Researcher: The surface our binder covers on this bacterial acylphosphatase is mostly loops, with the start of a helix and a few strand residues alongside. The binder is a helical miniprotein of 89 residues.

The target is: MAEARLRVIVTGTVQGVFFRAATESTARQLNLKGWVRNASDGSVEAVFEGSKENAEKMLSWCHHGPPGARVMSVEEIWEEPTGEFDDFTIRYT

The starting design is: SNFYMKEELAKTFIEKYAPDPEKSAPKDPKERLAYLKDELEEFEDHKKLLESALEDFKDEPEKSKRLKKNIEAAKKKIKKIKKMIKENQ

Structure prediction before any mutation:
Amino acid sequence: MAEARLRVIVTGTVQGVFFRAATESTARQLNLKGWVRNASDGSVEAVFEGSKENAEKMLSWCHHGPPGARVMSVEEIWEEPTGEFDDFTIRYT
Amino acid sequence: SNFYMKEELAKTFIEKYAPDPEKSAPKDPKERLAYLKDELEEFEDHKKLLESALEDFKDEPEKSKRLKKNIEAAKKKIKKIKKMIKENQ
Repeated sequence: MAEARLRVIVTGTVQGVFFRAATESTARQLNLKGWVRNASDGSVEAVFEGSKENAEKMLSWCHHGPPGARVMSVEEIWEEPTGEFDDFTIRYT
Repeated sequence: SNFYMKEELAKTFIEKYAPDPEKSAPKDPKERLAYLKDELEEFEDHKKLLESALEDFKDEPEKSKRLKKNIEAAKKKIKKIKKMIKENQ
């Protein structure tokens, strides 16, 4: 069962650098569920559910991202876990 | 300035960090089409970023060589994704 739920909004040069694919891969390695998407304002938004420890590791990774990303800020929002996710997906809307 | 971001692009081969659409694409045709169109846009935007980086490092032989290889790899992926989209429709 999910112990923690983390929402991030990542700002910078973060679209066009495979940020979402790298996020999905890292989240799966950390056994986190949820989603990631490109927002219309150029940011990347994601929600992660899983252990608190792994959500914190995921947050740390988001500050760096994949090669070619330039992360200027990461807004972290800790929410009540819902248990609603059974996978980690990329959203296209 | 984007110099440090562009320098990182010059240090890594694109194959290490870019997804493989043939491996990652969904089986369902509707989901597959959405995925492929999104990946095409991502690879095209990335190619532009690599080309911009090449301009910044044109006088650095090793960085230029790696960037040129990455641009060619991106072009190959773009062509493959376009073919997959056509075959999916």

Modeller: All the structures and binding effects we discuss are computed, not measured.

Researcher: One candidate changes D to E at position 38 and L to F at 49. Binder D38 forms a salt bridge with target R20 and rests against Y92, while L49 grazes target V17 and G68. Is my colleague right to expect poorer binding?

Modeller: Yes, far poorer by prediction. No reliable pose emerges, so I cannot describe new contacts or blame either replacement. The start remains the working design.

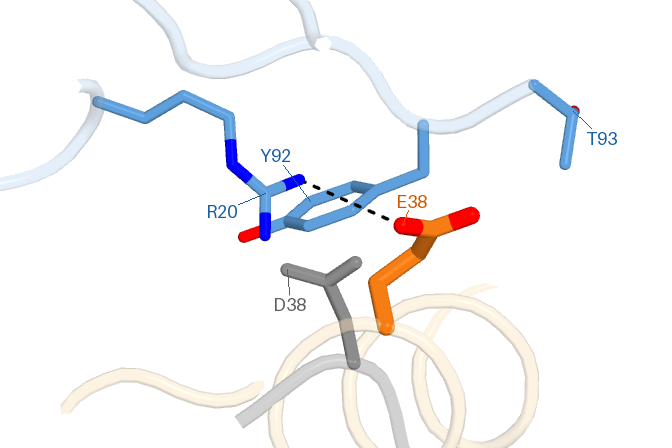
D to E at 38 near target R20, Y92 and T93, with the old side chain gray, the new one orange and target residues blue. Here and below, any dashes link polar atoms that lie close in one sampled model; a bond that most other predictions lack is treated as absent in the text.

Researcher: Take M to A at 5 with N to A at 88. M5 lies against target T13, G68 and R70, and N88 has no lasting contact. Which way would binding move?

Modeller: Upward, in the prediction, so this becomes the working design. A5 keeps the G68 contact, A88 stays off the target, and binder N2 gains a hydrogen bond to target T13. A smaller side chain may let the first helix settle better, though either replacement could be responsible.

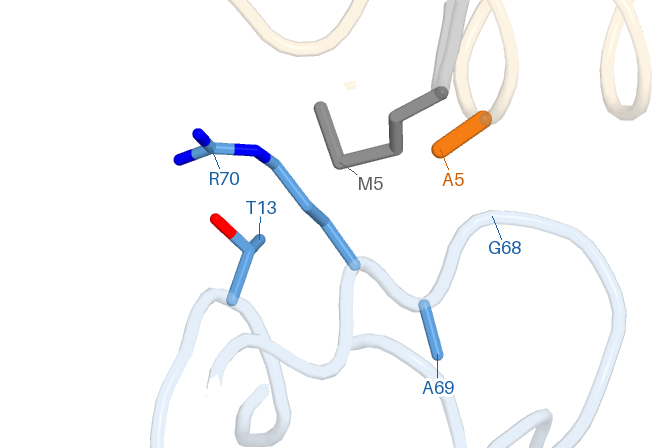
M to A at 5, with target T13, G68, A69 and R70.

Researcher: Before I order H to V at 46 with A back to N at 88, does the pair hurt? H46 hydrogen-bonds to the target's G16 backbone and touches G16 and F18; A88 touches nothing.

Modeller: Yes, predicted binding suffers badly, and the binder finds no dependable placement. Valine's side chain cannot make that hydrogen bond, a plausible cause, although two positions change.

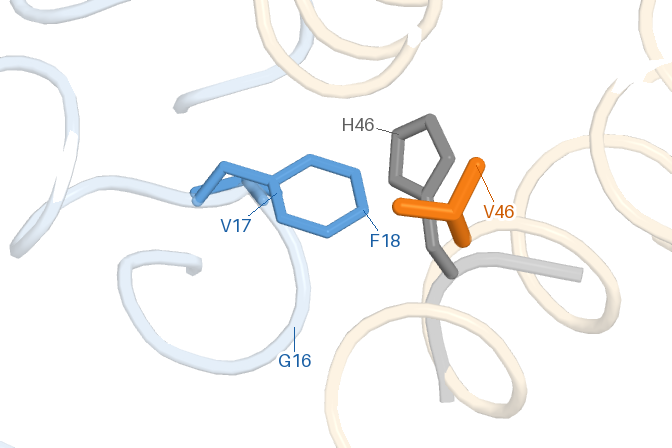
H to V at 46, laid onto the earlier design's pose, with target G16, V17 and F18.

Researcher: Is L to R at 49 worse than the working design? The leucine only brushes target V17 and G68.

Modeller: Yes, it is predicted to be worse. R49 reaches target T13 and hydrogen-bonds to the Q15 backbone, but the pose shifts. Binder F3 picks up target G68, and binder F13 picks up F18 and P67, while A5 and L9 leave G68 and N2 loses its hydrogen bond. The long arginine seems to gain contacts at the expense of the first helix's seating.

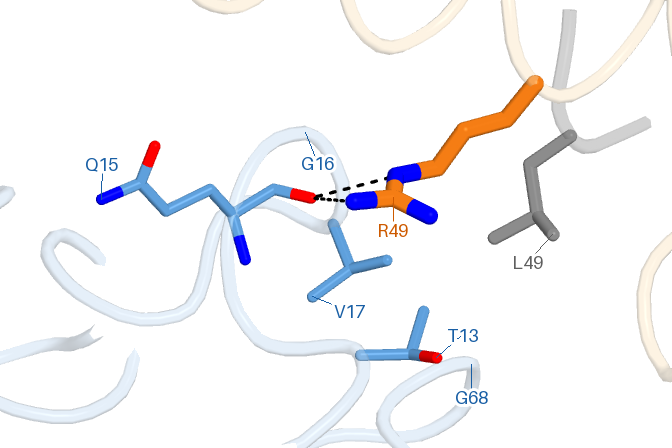
L to R at 49, with target T13, Q15, G16, V17 and G68.

Researcher: How does F to P at 13 fare? That binder loop residue has no steady hold on the target.

Modeller: It fares better in the prediction and joins the working design. Proline makes no steady contact either, so contacts do not explain the gain. Its ring restricts the backbone and might stiffen the loop in a useful shape.

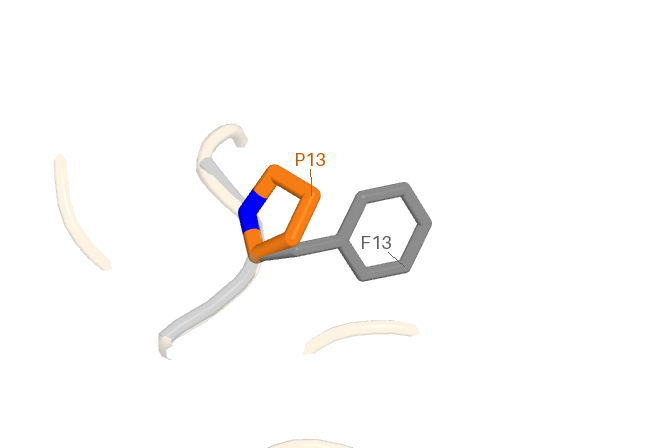
F to P at 13, with no target residue close enough to draw.

Researcher: My colleague thinks H to Y at 46 binds more poorly. The histidine bonds to the target's G16 backbone and leans on F18. Is that expectation borne out?

Modeller: Yes, modelled binding falls sharply. Tyrosine still touches F18 but loses the hydrogen bond. Since this replacement stands alone, it suggests that a ring is insufficient here without a suitably placed polar atom.

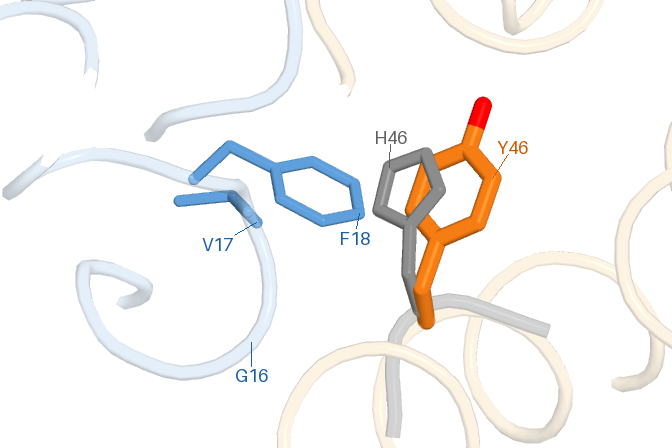
H to Y at 46, with target G16, V17 and F18.

Researcher: Where does binding go with H to V at 46 and S to E at 52? H46 has those same contacts, and S52 has none that persist.

Modeller: Steeply downward, as computed. V46 meets target V17 and F18, binder I14 gains F18, and D45 gains G16; E52 stays clear. The missing backbone hydrogen bond again looks costly, though E52 may contribute.

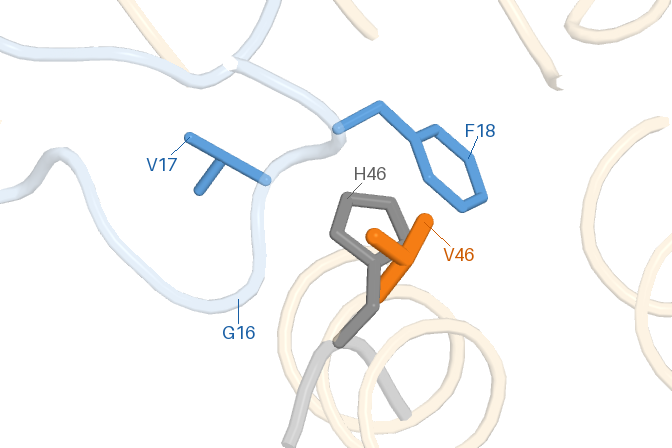
H to V at 46, with target G16, V17 and F18.

Researcher: Would L to Y at 9 with E to L at 39 do harm? L9 sits on target G68, and E39 skims F18.

Modeller: Yes, predicted binding suffers. Y9 touches target V17 and G68 and hydrogen-bonds to the P67 backbone, while L39 still only skims F18. Binder Y4, E8 and A34 gain target R70, G68 and Y92 respectively. These added contacts leave the decline unexplained.

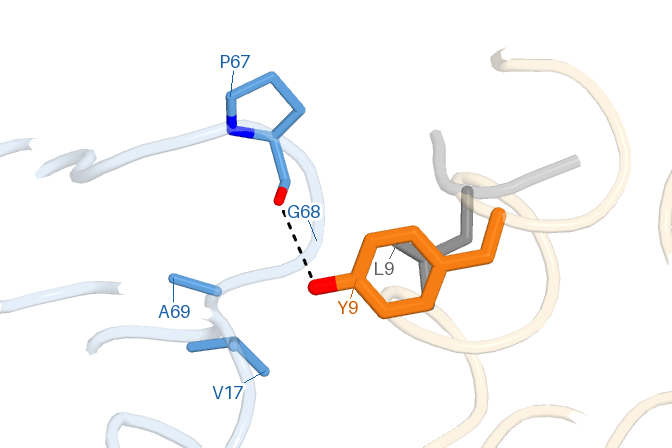
L to Y at 9, with target V17, P67, G68 and A69.

Researcher: Is A to S at 5 with D to E at 38 worse? A5 now touches target G68 and R70, and D38 engages R20 and Y92.

Modeller: Yes, much worse by prediction. S5 keeps only R70, while E38 preserves both the salt bridge and the Y92 contact. A polar hydroxyl may suit the spot by G68 poorly, or glutamate's extra length may strain the fit.

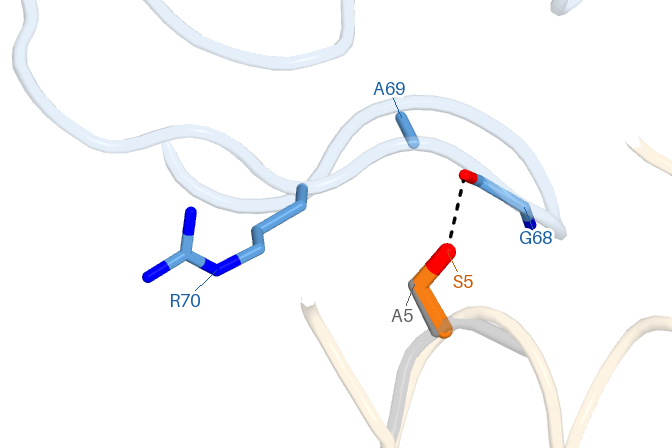
A to S at 5, with target G68, A69 and R70.

Researcher: How does D to E at 38 fare with H to L at 46? D38 holds target R20 and Y92, and H46 holds G16 and F18.

Modeller: Far worse in the model, with no trustworthy pose. Leucine cannot supply histidine's hydrogen bond, but E38 also keeps appearing in large losses, so both are suspects. We keep the working design.

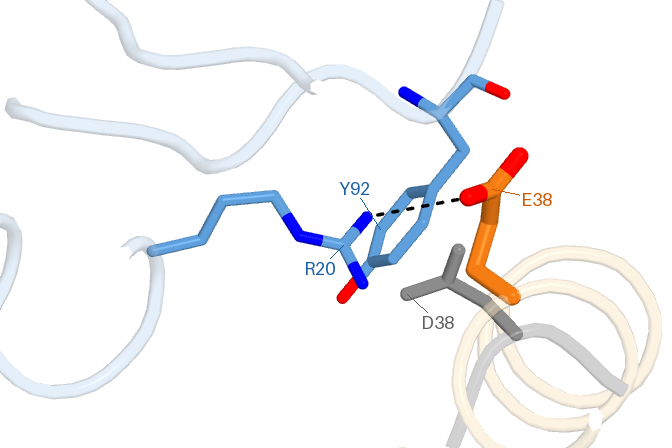
D to E at 38, with target R20 and Y92.

Researcher: My colleague expects weaker binding from Y to W at 35 with E to W at 39. Y35 rests on target Y92, and E39 hardly reaches F18. Do you agree?

Modeller: Yes, the prediction is weaker. W35 keeps Y92 and W39 makes fuller contact with F18, so no lost contact accounts for it. Two bulky rings a helical turn apart may be hard to accommodate.

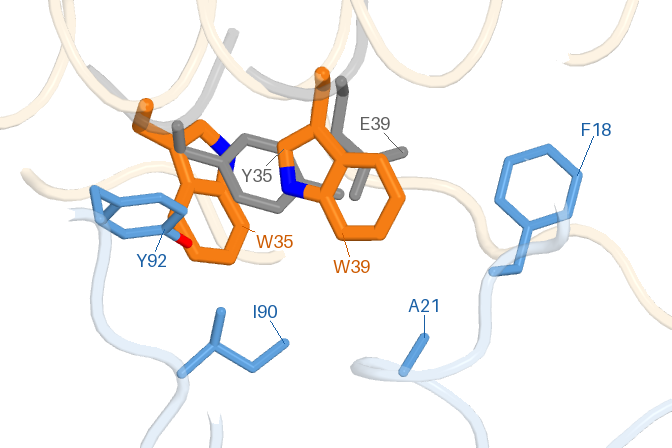
Y to W at 35 and E to W at 39, with target F18, A21, I90 and Y92.

Researcher: Which way do L to I at 9 and A to I at 18 move binding? L9 lies on target G68, and binder A18 on target F18.

Modeller: Far downward, by prediction. I9 only grazes P67 and G68, while I18 retains target F18. Isoleucine branches close to the backbone, which could spoil the fit at either position.

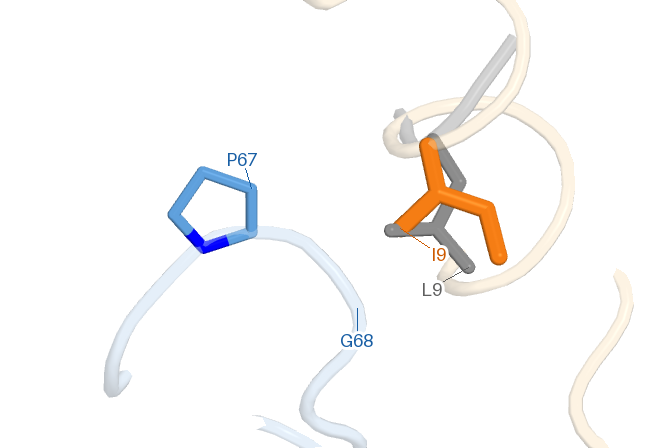
L to I at 9, with target P67 and G68.

Researcher: Before ordering A to I at 34 with E to K at 41, should I expect damage? Neither old residue contacts the target steadily.

Modeller: No, the pair is predicted to help, and both enter the working design. I34 takes over contact with target Y92 from binder Y35, while K41 has no steady partner. A larger hydrophobic side chain plausibly suits that aromatic ring, but the charge reversal could matter too.

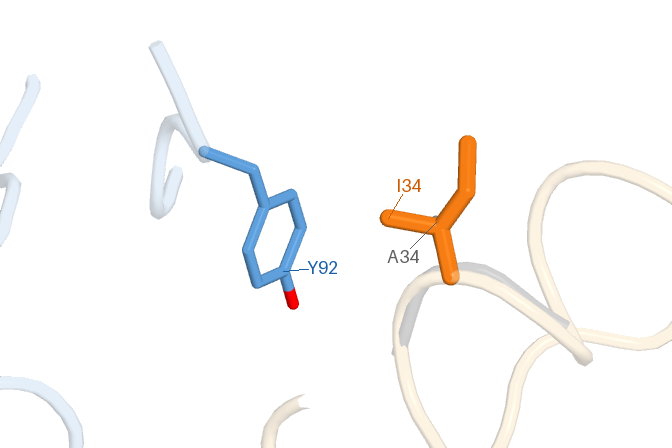
A to I at 34, with target Y92.

Researcher: Is A to D at 5 with E to D at 39 worse? A5 contacts target G68 and R70, and E39 just brushes F18.

Modeller: Yes, it is computed to be worse. D39 still brushes F18, and D5 touches R70 without a salt bridge. Like serine, it loses G68, hinting that polar groups fit poorly there, though neither replacement at 5 comes alone.

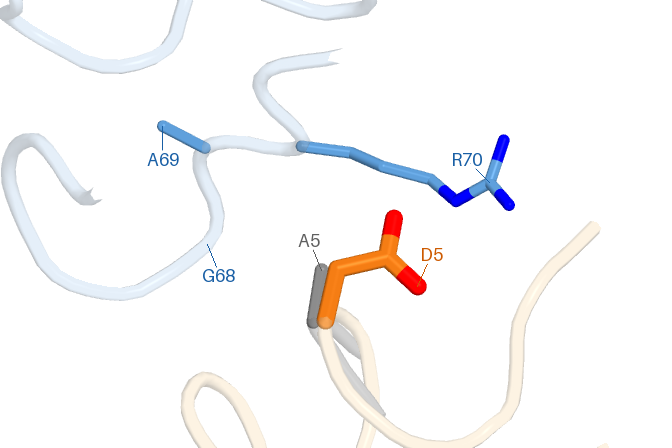
A to D at 5, with target G68, A69 and R70.

Researcher: How does L to M at 9 fare with D to F at 38? L9 touches target G68, and D38 pairs with R20 beside Y92.

Modeller: Much worse, the model says. M9 keeps G68, and binder L49 gains target T13. F38 lies against R20 and Y92 but cannot form the salt bridge. That loss may matter, yet the results with glutamate suggest charge alone may not suffice.

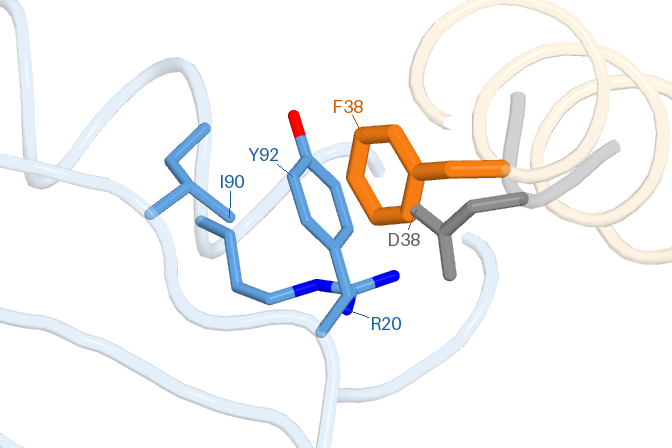
D to F at 38, with target R20, I90 and Y92.

Researcher: My colleague doubts Y to F at 17 with F to H at 43. Binder Y17 touches target F18 and P67, and F43 touches F18. Does it bind more poorly?

Modeller: Yes, far more poorly in the prediction. Both new rings keep those contacts, but binder P19 leaves target F18 and A21, and A5 leaves G68. Meanwhile I14 gains target F18, L49 gains T13, and E42 hydrogen-bonds to target N38. The packing around F18 appears disturbed, perhaps by the more polar histidine or the missing hydroxyl.

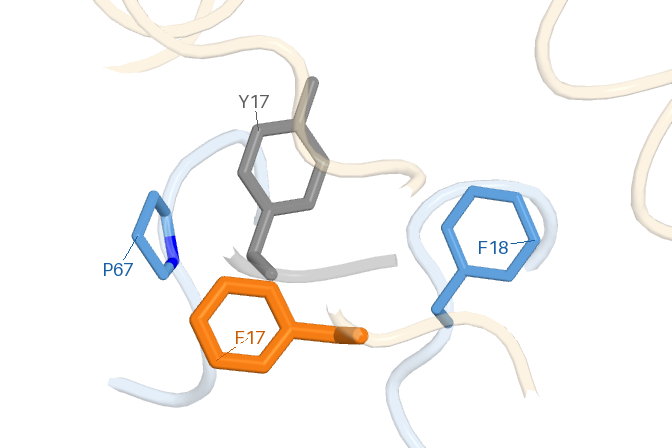
Y to F at 17, with target F18 and P67.

Researcher: In what direction do L to F at 9 and A to F at 18 take binding? L9 rests on target G68, and A18 on target F18.

Modeller: Sharply downward, as predicted. F9 touches target V17 and G68, and the new ring at 18 meets target F18, but binder Y17 and P19 both lose that residue, and P19 also loses A21. E42 again bonds to target N38, and L49 reaches T13. Extra bulk may push the binder's loop aside, though either replacement could contribute.

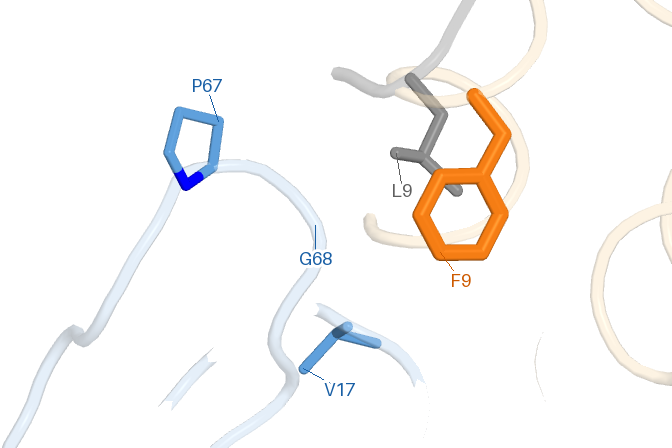
L to F at 9, with target V17, P67 and G68.

Researcher: Which design comes out best overall?

Modeller: The one with A5, P13, I34, K41 and A88. It has a confidently modelled interface and far better predicted binding than the start.

Its sequence is: SNFYAKEELAKTPIEKYAPDPEKSAPKDPKERLIYLKDELKEFEDHKKLLESALEDFKDEPEKSKRLKKNIEAAKKKIKKIKKMIKEAQ

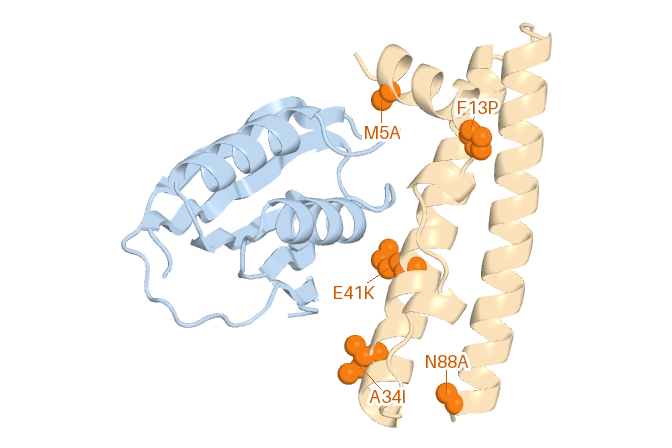
The whole final complex, target pale blue and binder pale orange, with side chains that differ from the start as orange spheres.

Researcher: So what does this target want from a binder?

Modeller: The predictions favor surrounding target F18 with binder Y17, a small A18, P19 and F43. They favor histidine at 46 for the G16 backbone hydrogen bond, and a short acid at 38 for R20. Binder E42, never replaced, also pairs with R20 and bonds to the G16 and F18 backbone. Along target P67, G68 and R70, the preferred arrangement uses N2, E8, a small nonpolar residue at 5 and leucine at 9. Hydrophobic I34 covers target Y92, and proline suits the binder's loop at 13.

The clearest things to avoid are replacing H46 and putting arginine at 49. Polar residues at 5, bulk at 18 or 35 and 39, and changes at 9 or 38 also look unfavorable, though that evidence comes from paired replacements. Extra contacts alone do not ensure better predicted binding.